# Designing a minibinder against a cyanobacterial nucleotidyltransferase domain

This site poses a mixed chemical problem: hydrophobic side chains lie beside charged groups and exposed backbone, so a binder must cover greasy surface without stranding polar atoms. The target is a nucleotidyltransferase domain-containing protein from Cyanophyceae, and the binder is a helical protein of 89 residues. All structures and binding outcomes here are computed predictions, not experimental findings.

Target sequence: MTSSLPLVDLSSRLPQVRLLVLFGSRAKGTATEGSDWDLGVGLSDPDLDGWSLLALAVPLAEVLGIQSEQIDLVNLDRCSPLLGFAMATEGMPLYEEIPGLFHCFQVKAAKVYADTAKLRQAQEQYIARMLKQLKQ

Starting binder: MSMKRVMRIAEKLREAESKEEVYRIAREGFVETAKEVRKEGDPEKERVIELAALVFEEIGEEGKDPEVSLEEFKRLFVDFFVMLKDLLR

Modelled complex:
């Protein structure tokens, strides 16, 4: 029982969110009351900008019944391969728009992690892609 | 680096009224982050800071282009800090 959060229906309040994953200390059962709520979000627009990502914290906190200042959001489509693997192995899905979205994420993250050369290459490509995206 | 810190930097950036002020706020935020990473002594995070410094300088150069609006300049740095917090987890 790592989640004390209510069942969430994000479809009406946050339709831009397709997958919500709890990870970190609260998913592992090592959290204290002051711990952050570490949340990974899978988005309909994977290229959502930083302002828009940060702005999700308030409505998400309202739906989940938690304090927005305790939320730490990670875009699942733009995270590093190492962070993605951590979320895949430690995380708990709180919401899936379509059944199986978390499983698909887990498979992708595991494949990238298992190849150390690909992991290093993917991290370099991730940084390069983020540089290019910031220019657009 | 936490999302709380990114949010505080972002709020200062929102209130900024010039590109010079935006750059100063962003630079202060990045320098403080780099100092924290150096105190930890984690070589992987120090490598992240080195690469992030290249991105930071590039954003700063783009701000000199008059076609980059004040709001676009703010957005570039917010995106930068969101990326940085994830890389430093």
């Amino acid at each position: 029982m790592t989640s004390s959060l209510p069942l969430v229906d994000l479809s009406s309040r946050l339709p831009q969110v397709r997958l919500l994953v709890l990870f970190g200390s609260r998913a592992k059962g090592t959290a204290t009351e002051g711990s952050d709520w570490d949340l990974g979000v899978g988005l309909s627009d994977p290229d959502l900008d930083g302002w828009s990502l940060l702005a999700l914290a308030v409505p998400l906190a309202e739906v989940l019944g938690i304090q927005s200042e305790q939320i730490d959001l990670v875009n699942l489509d733009r995270c590093s391969p190492l962070l993605g693997f951590a979320m895949a192995t430690e995380g708990m899905p709180l919401y899936e728009e379509i059944p199986g979205l978390f499983h698909c994420f887990q498979v992708k993250a595991a494949k990238v992690y298992a190849d150390t050369a690909k992991l290093r290459q993917a991290q370099e490509q991730y940084i390069a892609r983020m540089l290019k995206q910031l220019k657009q | 680096m936490s999302m709380k810190r990114v949010m505080r930097i972002a709020e200062k950036l929102r209130e900024a009224e010039s590109k010079e002020e935006v750059y100063r706020i962003a630079r202060e935020g990045f320098v403080e982050t780099a100092k924290e990473v150096r105190k930890e002594g984690d070589p992987e995070k120090e490598r992240v800071i080195e690469l992030a410094a290249l991105v930071f300088e590039e954003i700063g150069e783009e701000g000199k282009d008059p076609e980059v609006s004040l709001e676009e300049f703010k957005r570039l740095f917010v995106d930068f800090f969101v990326m940085l917090k994830d890389l430093l987890r």

Every swap is in the binder. Each variant is compared with the parent sequence, meaning the best design so far.

## 1. M3L/E58D

Binder Met3, in helix 1, rests against target Leu54, Asp72 and Leu73. Binder Glu58, in helix 3, forms a salt bridge with target Lys135. Is this variant predicted to bind less or more avidly than the parent sequence?

Prediction: About equally avidly, so the parent sequence stays. Leu3 keeps the same neighbours and adds target Ile71, while the shorter Asp58 loses the bridge. The effects may be small, or they may cancel.

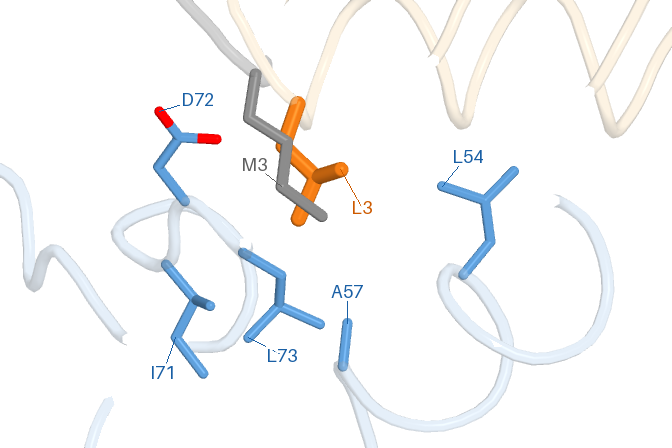
M3L is shown with the old side chain in gray, the new one in orange, and target residues including Leu54, Ile71, Asp72 and Leu73 in blue. The close-ups each come from a single predicted structure, whose polar contacts are dashed; a bond that most other predictions lack is treated as absent in the text.

## 2. L76Y/D86P

In binder helix 4, Leu76 grazes target Leu134 and Asp86 lies against target Val74. Can I order this variant without expecting to lose binding?

Prediction: No, binding likely drops sharply. The binder has no reliable placement on the target. Proline lacks the backbone NH that a helix needs and may distort helix 4, though the tyrosine could contribute.

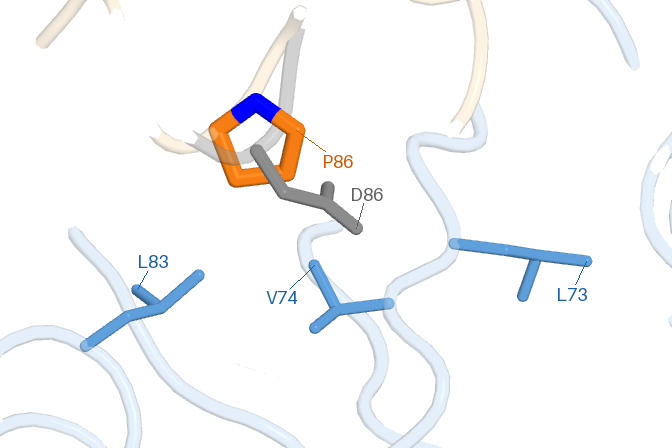
D86P is laid onto the earlier design's pose beside target Leu73, Val74 and Leu83.

## 3. V78R/R89K

Binder Val78, in helix 4, touches target Gly50 and Trp51. The binder's terminal Arg89 meets target Phe23 and Leu83 and bridges to Asp38 and Asp72. Are these swaps likely to strengthen binding?

Prediction: No, they probably weaken it greatly, and the bound arrangement becomes uncertain. Arginine may crowd the space that valine fills, and lysine may span two carboxylates less well than arginine's broad guanidinium group.

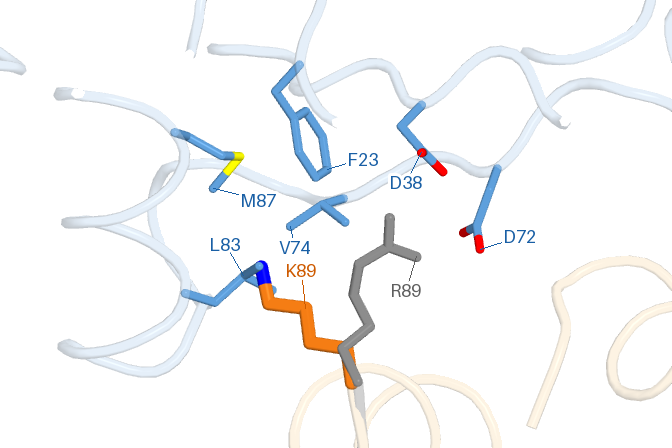
R89K is laid onto the earlier design's pose near target Phe23, Asp38, Asp72 and Leu83.

## 4. E17K/L51A

Binder Glu17 sits in a loop with no lasting target contact, while Leu51, in helix 3, leans on target Ile127. Should we expect this variant to bind less or more avidly?

Prediction: More avidly, and it becomes the parent sequence. Lys17 has no steady partner either, Ala51 only brushes target Leu131, and binder Glu44 now lies near the like-charged target Glu124. These contacts do not explain the gain, although a smaller side chain might help helix 3 settle.

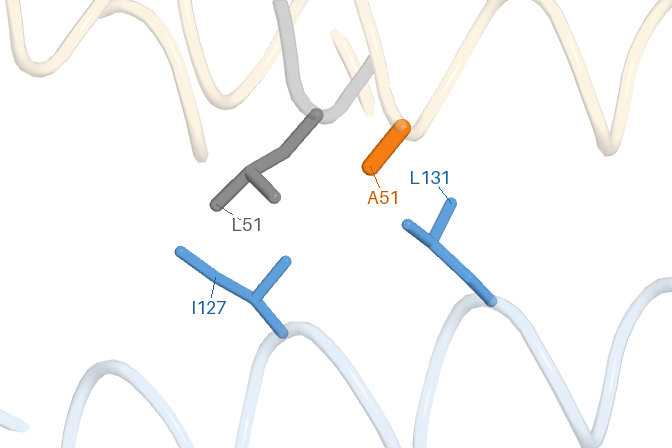
L51A is shown with target Ile127 and Leu131.

## 5. A10G/D79Q

Binder Ala10, in helix 1, sits against target Trp51. Binder Asp79, in helix 4, hydrogen-bonds to the backbone of target Gly50. Can I make these swaps and expect binding to hold?

Prediction: No, binding likely drops. Gln79 preserves the hydrogen bond, but Gly10 scarcely reaches the tryptophan, and binder Met7 trades target Leu54 for Ala57. Glycine removes a methyl group and makes helices more flexible, either of which could contribute.

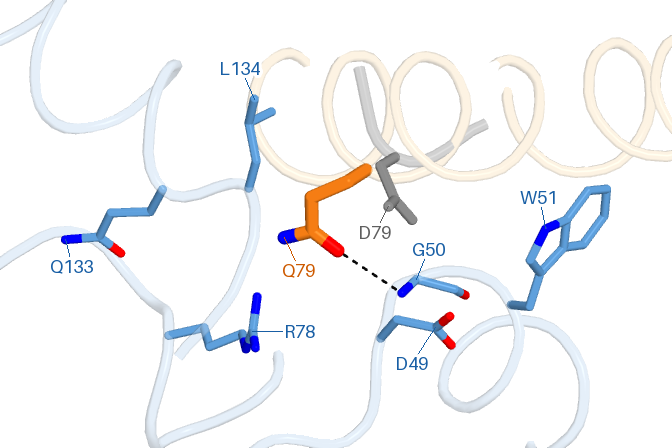
D79Q is shown with target Asp49, Gly50, Trp51 and Leu134.

## 6. R75Y/L87P

In binder helix 4, Arg75 lies along target Trp51, and Leu87 contacts target Tyr126 and Ile127. Is this pair likely to strengthen binding?

Prediction: No, it probably weakens it severely. Tyr75 meets target Asp49 and Trp51, but Pro87 makes no lasting contact and the binder shifts. Proline plausibly both disturbs the helix end and removes a hydrophobic contact, though its effect is not isolated.

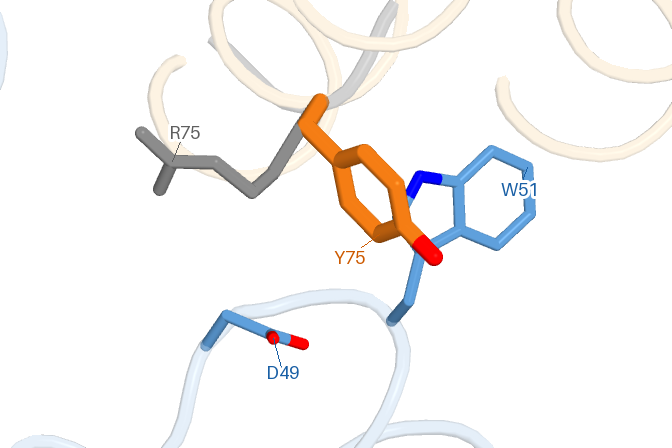
R75Y is shown near target Asp49 and Trp51, with the old binder laid onto the new pose.

## 7. V55E/K85G

Binder Val55, in helix 3, nestles against target Leu131 and Leu134. Binder Lys85, in helix 4, pairs with target Asp72 and hydrogen-bonds to the backbone of Leu73. Is the variant expected to bind less or more avidly?

Prediction: Far less avidly, with no dependable docking arrangement. Both swaps are suspects: glutamate brings charge to a greasy patch, and glycine deletes the side chain behind two polar links.

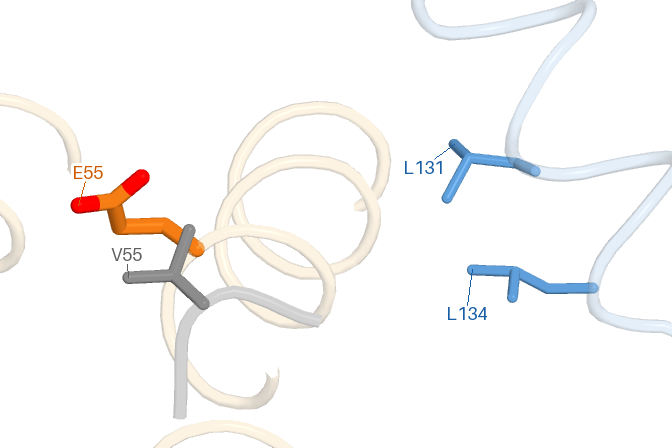
V55E is shown with target Leu131 and Leu134.

## 8. M7K/R14Y

In binder helix 1, Met7 touches target Leu54 and Arg14 rests on target Trp51. Can I order this pair without worrying about a predicted loss?

Prediction: No, binding likely falls steeply. Lys7 gives up the leucine contact for a hydrogen bond to the backbone of target Ser68, and Tyr14 stays on the tryptophan. Binder Val55 and Met83 both lose target Leu134. One new hydrogen bond may not repay the lost packing.

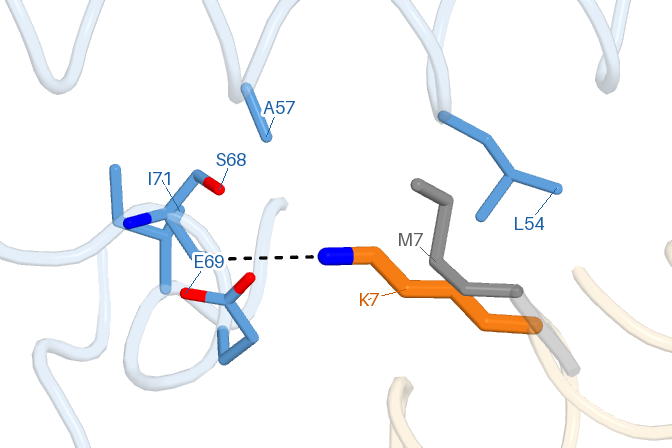
M7K is shown with target Leu54, Ser68 and Ile71.

## 9. L76I/K85R

In binder helix 4, Leu76 has no steady partner, while Lys85 engages target Asp72 and the backbone of Leu73. Are these swaps likely to strengthen binding?

Prediction: No, they probably weaken it greatly. Arg85 retains both polar links and Ile76 remains unengaged. Binder Asp86 loses target Val74, and binder Val55 loses target Leu134, but the contacts hardly account for so large a drop.

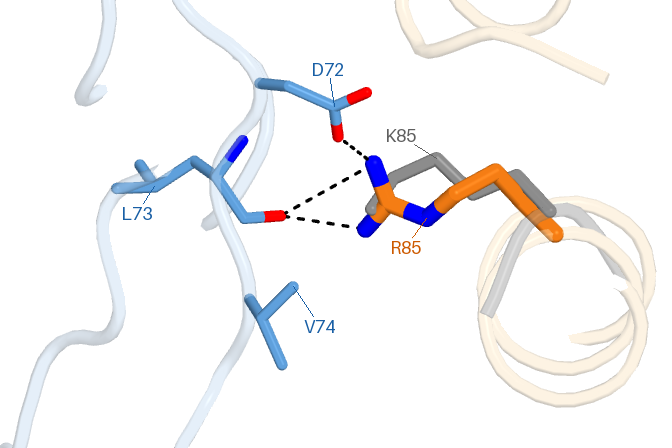
K85R is shown with target Asp72, Leu73 and Val74.

## 10. D79Y/L87S

In binder helix 4, Asp79 bonds to the backbone of target Gly50, and Leu87 sits against target Tyr126 and Ile127. Would you predict less or more avid binding?

Prediction: Much less avid binding. Tyr79 exchanges the backbone bond for one to target Arg78 and touches target Leu134, while Ser87 only skims target Gln123. Losing the backbone bond, the leucine's hydrophobic surface, or both may be responsible.

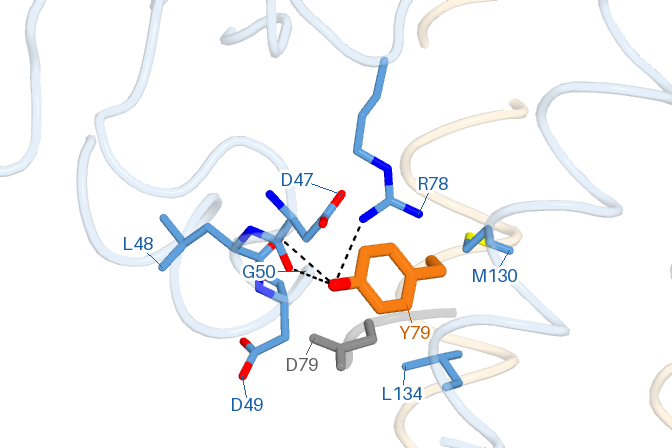
D79Y is shown with target Gly50, Arg78 and Leu134.

## 11. M7R/L76R

Binder Met7, in helix 1, contacts target Leu54, while binder Leu76, in helix 4, has no lasting target contact. Can I order this variant without expecting to lose binding?

Prediction: Yes, binding should improve, and this becomes the parent sequence. Arg7 hydrogen-bonds to the backbone of both target Ser68 and Ile71, and binder Val48 and Ala51 gain contact with target Ile127. Arginine's longer reach and multiple donors may explain why it makes two links where Lys7 makes one. Arg76 finds no steady partner but could help indirectly, so neither swap earns sole credit.

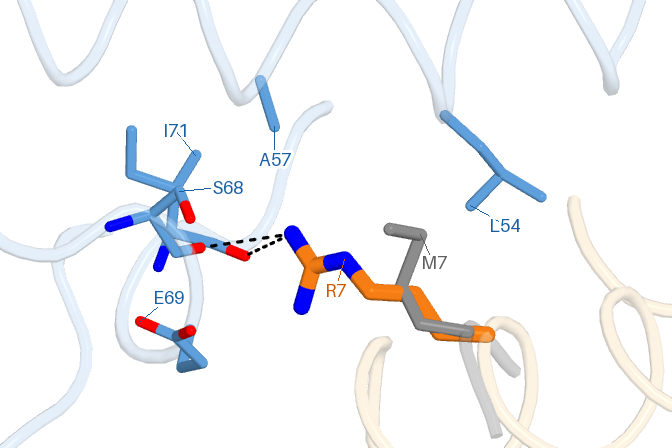
M7R is shown with target Leu54, Ser68 and Ile71.

## 12. A10L/E58R

Binder Ala10, in helix 1, touches target Trp51, and binder Glu58, in helix 3, now pairs with target Lys132. Is this variant likely to bind more strongly?

Prediction: No, it probably binds far more weakly. The binder shifts, Leu10 meets target Leu54 instead, and Arg58 has no stable partner. Leucine may be too bulky here, and the charge reversal probably suits the target's nearby lysines poorly.

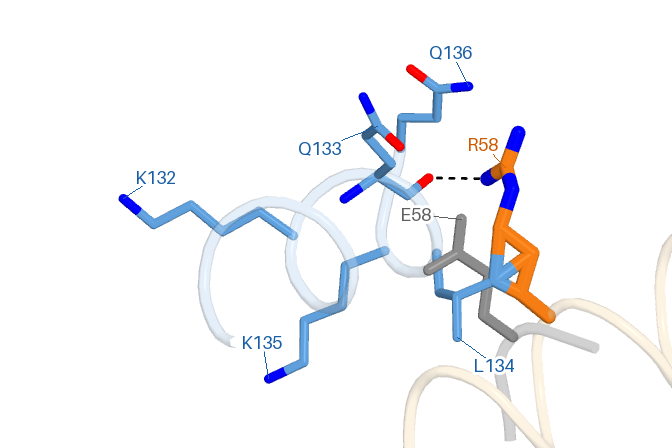
E58R is shown with target Lys132, Gln133 and Lys135.

## 13. L13A/A52L

Binder Leu13, in helix 1, grazes target Trp51. Binder Ala52, in helix 3, lightly touches target Ile127 and Leu131. Is the variant predicted to bind less or more avidly?

Prediction: Far less avidly. Neither new residue holds a target contact, and binder Val48 and Val55 lose some of theirs. The swaps may disturb the binder's own packing and thereby misalign its helices.

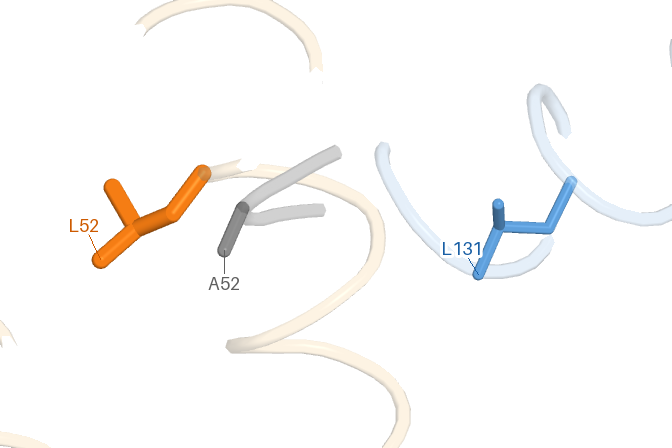
A52L is shown with target Leu131.

## 14. A10V/R14M

Ala10 and Arg14, one turn apart in binder helix 1, both rest on target Trp51. Can I swap them and expect to keep binding?

Prediction: No, binding likely drops a great deal. Both new residues still touch the tryptophan. Binder Val10 and Val82 gain target Leu54, but binder Met3 and Val6 lose it. The branched valine at position 10 may prop the start of helix 1 away, though losing Arg14 could also matter.

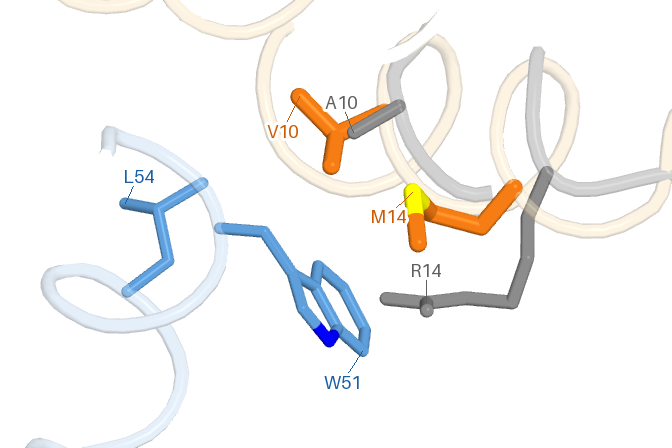
A10V/R14M is shown with target Trp51 and Leu54.

## 15. E62D/D86Y

Binder Glu62, in helix 3, bridges to target Lys135. Binder Asp86, in helix 4, touches target Val74 and Leu83, close to the like-charged target Asp72. Is this pair likely to strengthen binding?

Prediction: No, it probably weakens it severely. Asp62 keeps its bridge, and Tyr86 adds contact with target Cys79 and a hydrogen bond to the backbone of target Asn75. However, binder Lys85 loses its bond to target Leu73, suggesting that the large ring unsettles its neighbour.

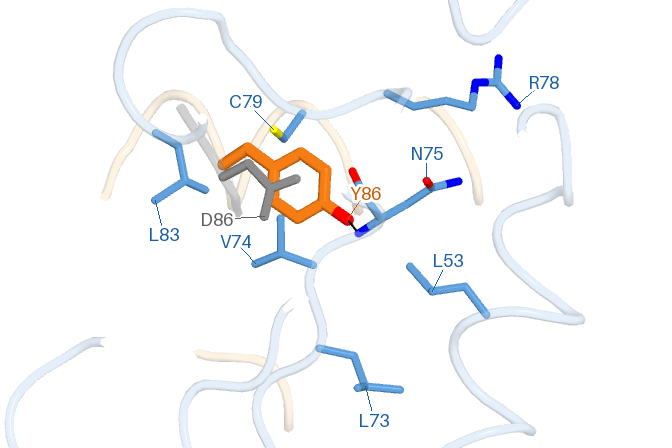
D86Y is shown with target Val74, Asn75, Cys79 and Leu83.

## 16. M3Y/R75H

Binder Met3, in helix 1, contacts target Leu54, Asp72 and Leu73. Binder Arg75, in helix 4, lies against target Asp49 and Trp51. Should we expect less or more avid binding?

Prediction: Much less avid binding. Tyr3 adds target Ile71 and a bond to the backbone of target Leu53, while His75 adds a hydrogen bond to the tryptophan. Binder Lys85 loses its packing against target Asp72, which hints at crowding, but the contacts leave the drop largely unexplained.

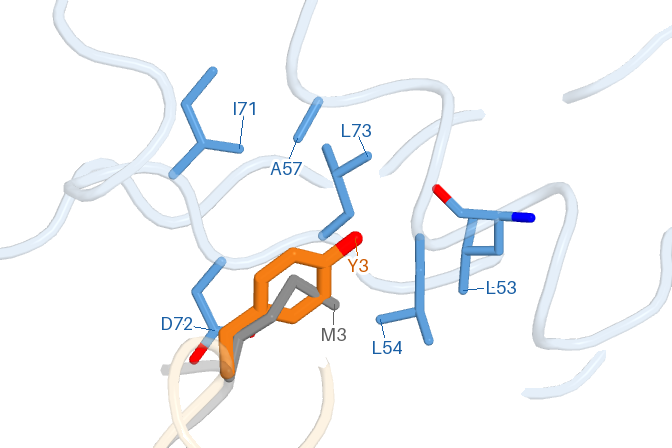
M3Y is shown with target Leu53, Leu54, Ile71, Asp72 and Leu73.

## The resulting design

The best design carries M7R/E17K/L51A/L76R. It is predicted to bind far better than the starting binder, and its interface is modelled with confidence.

Final sequence: MSMKRVRRIAEKLREAKSKEEVYRIAREGFVETAKEVRKEGDPEKERVIEAAALVFEEIGEEGKDPEVSLEEFKRRFVDFFVMLKDLLR

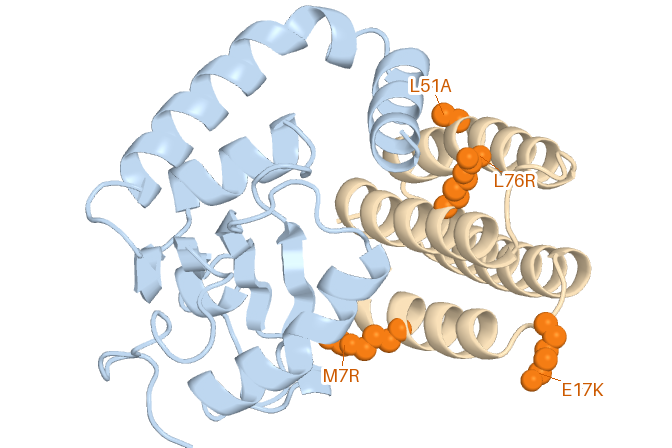
The whole final complex is shown with the target in pale blue, the binder in pale orange, and side chains that differ from the start as orange spheres.

## What this target wants

The predictions favor a binder that surrounds target Trp51 with Ala10, Arg14, Arg75 and Val78, and covers target Leu54 with the nonpolar Met3 and Val6. Along the target helix bearing Ile127 and Leu131, they favor compact hydrophobic side chains at binder positions 48, 51 and 55, supported by the larger Phe80, Met83 and Leu87.

The favored polar links come from binder Arg7 to the backbone of target Ser68 and Ile71, binder Asp79 to target Gly50, and binder Lys85 to target Asp72 and Leu73. Binder Arg89 pairs with target Asp38 and Asp72, while binder Glu58 and Glu62 face target Lys132 and Lys135.

Because the swaps come in pairs, rules for single positions remain inferences. The predictions favor keeping alanine at binder position 10 and lysine at 85, and leaving Leu13 and Ala52 alone. They disfavor proline near the end of helix 4, charge at 55 or 78, charge reversal at 58, and bulky rings at 3, 79 or 86. Added contacts alone do not ensure better predicted binding, especially when existing ones are lost in exchange.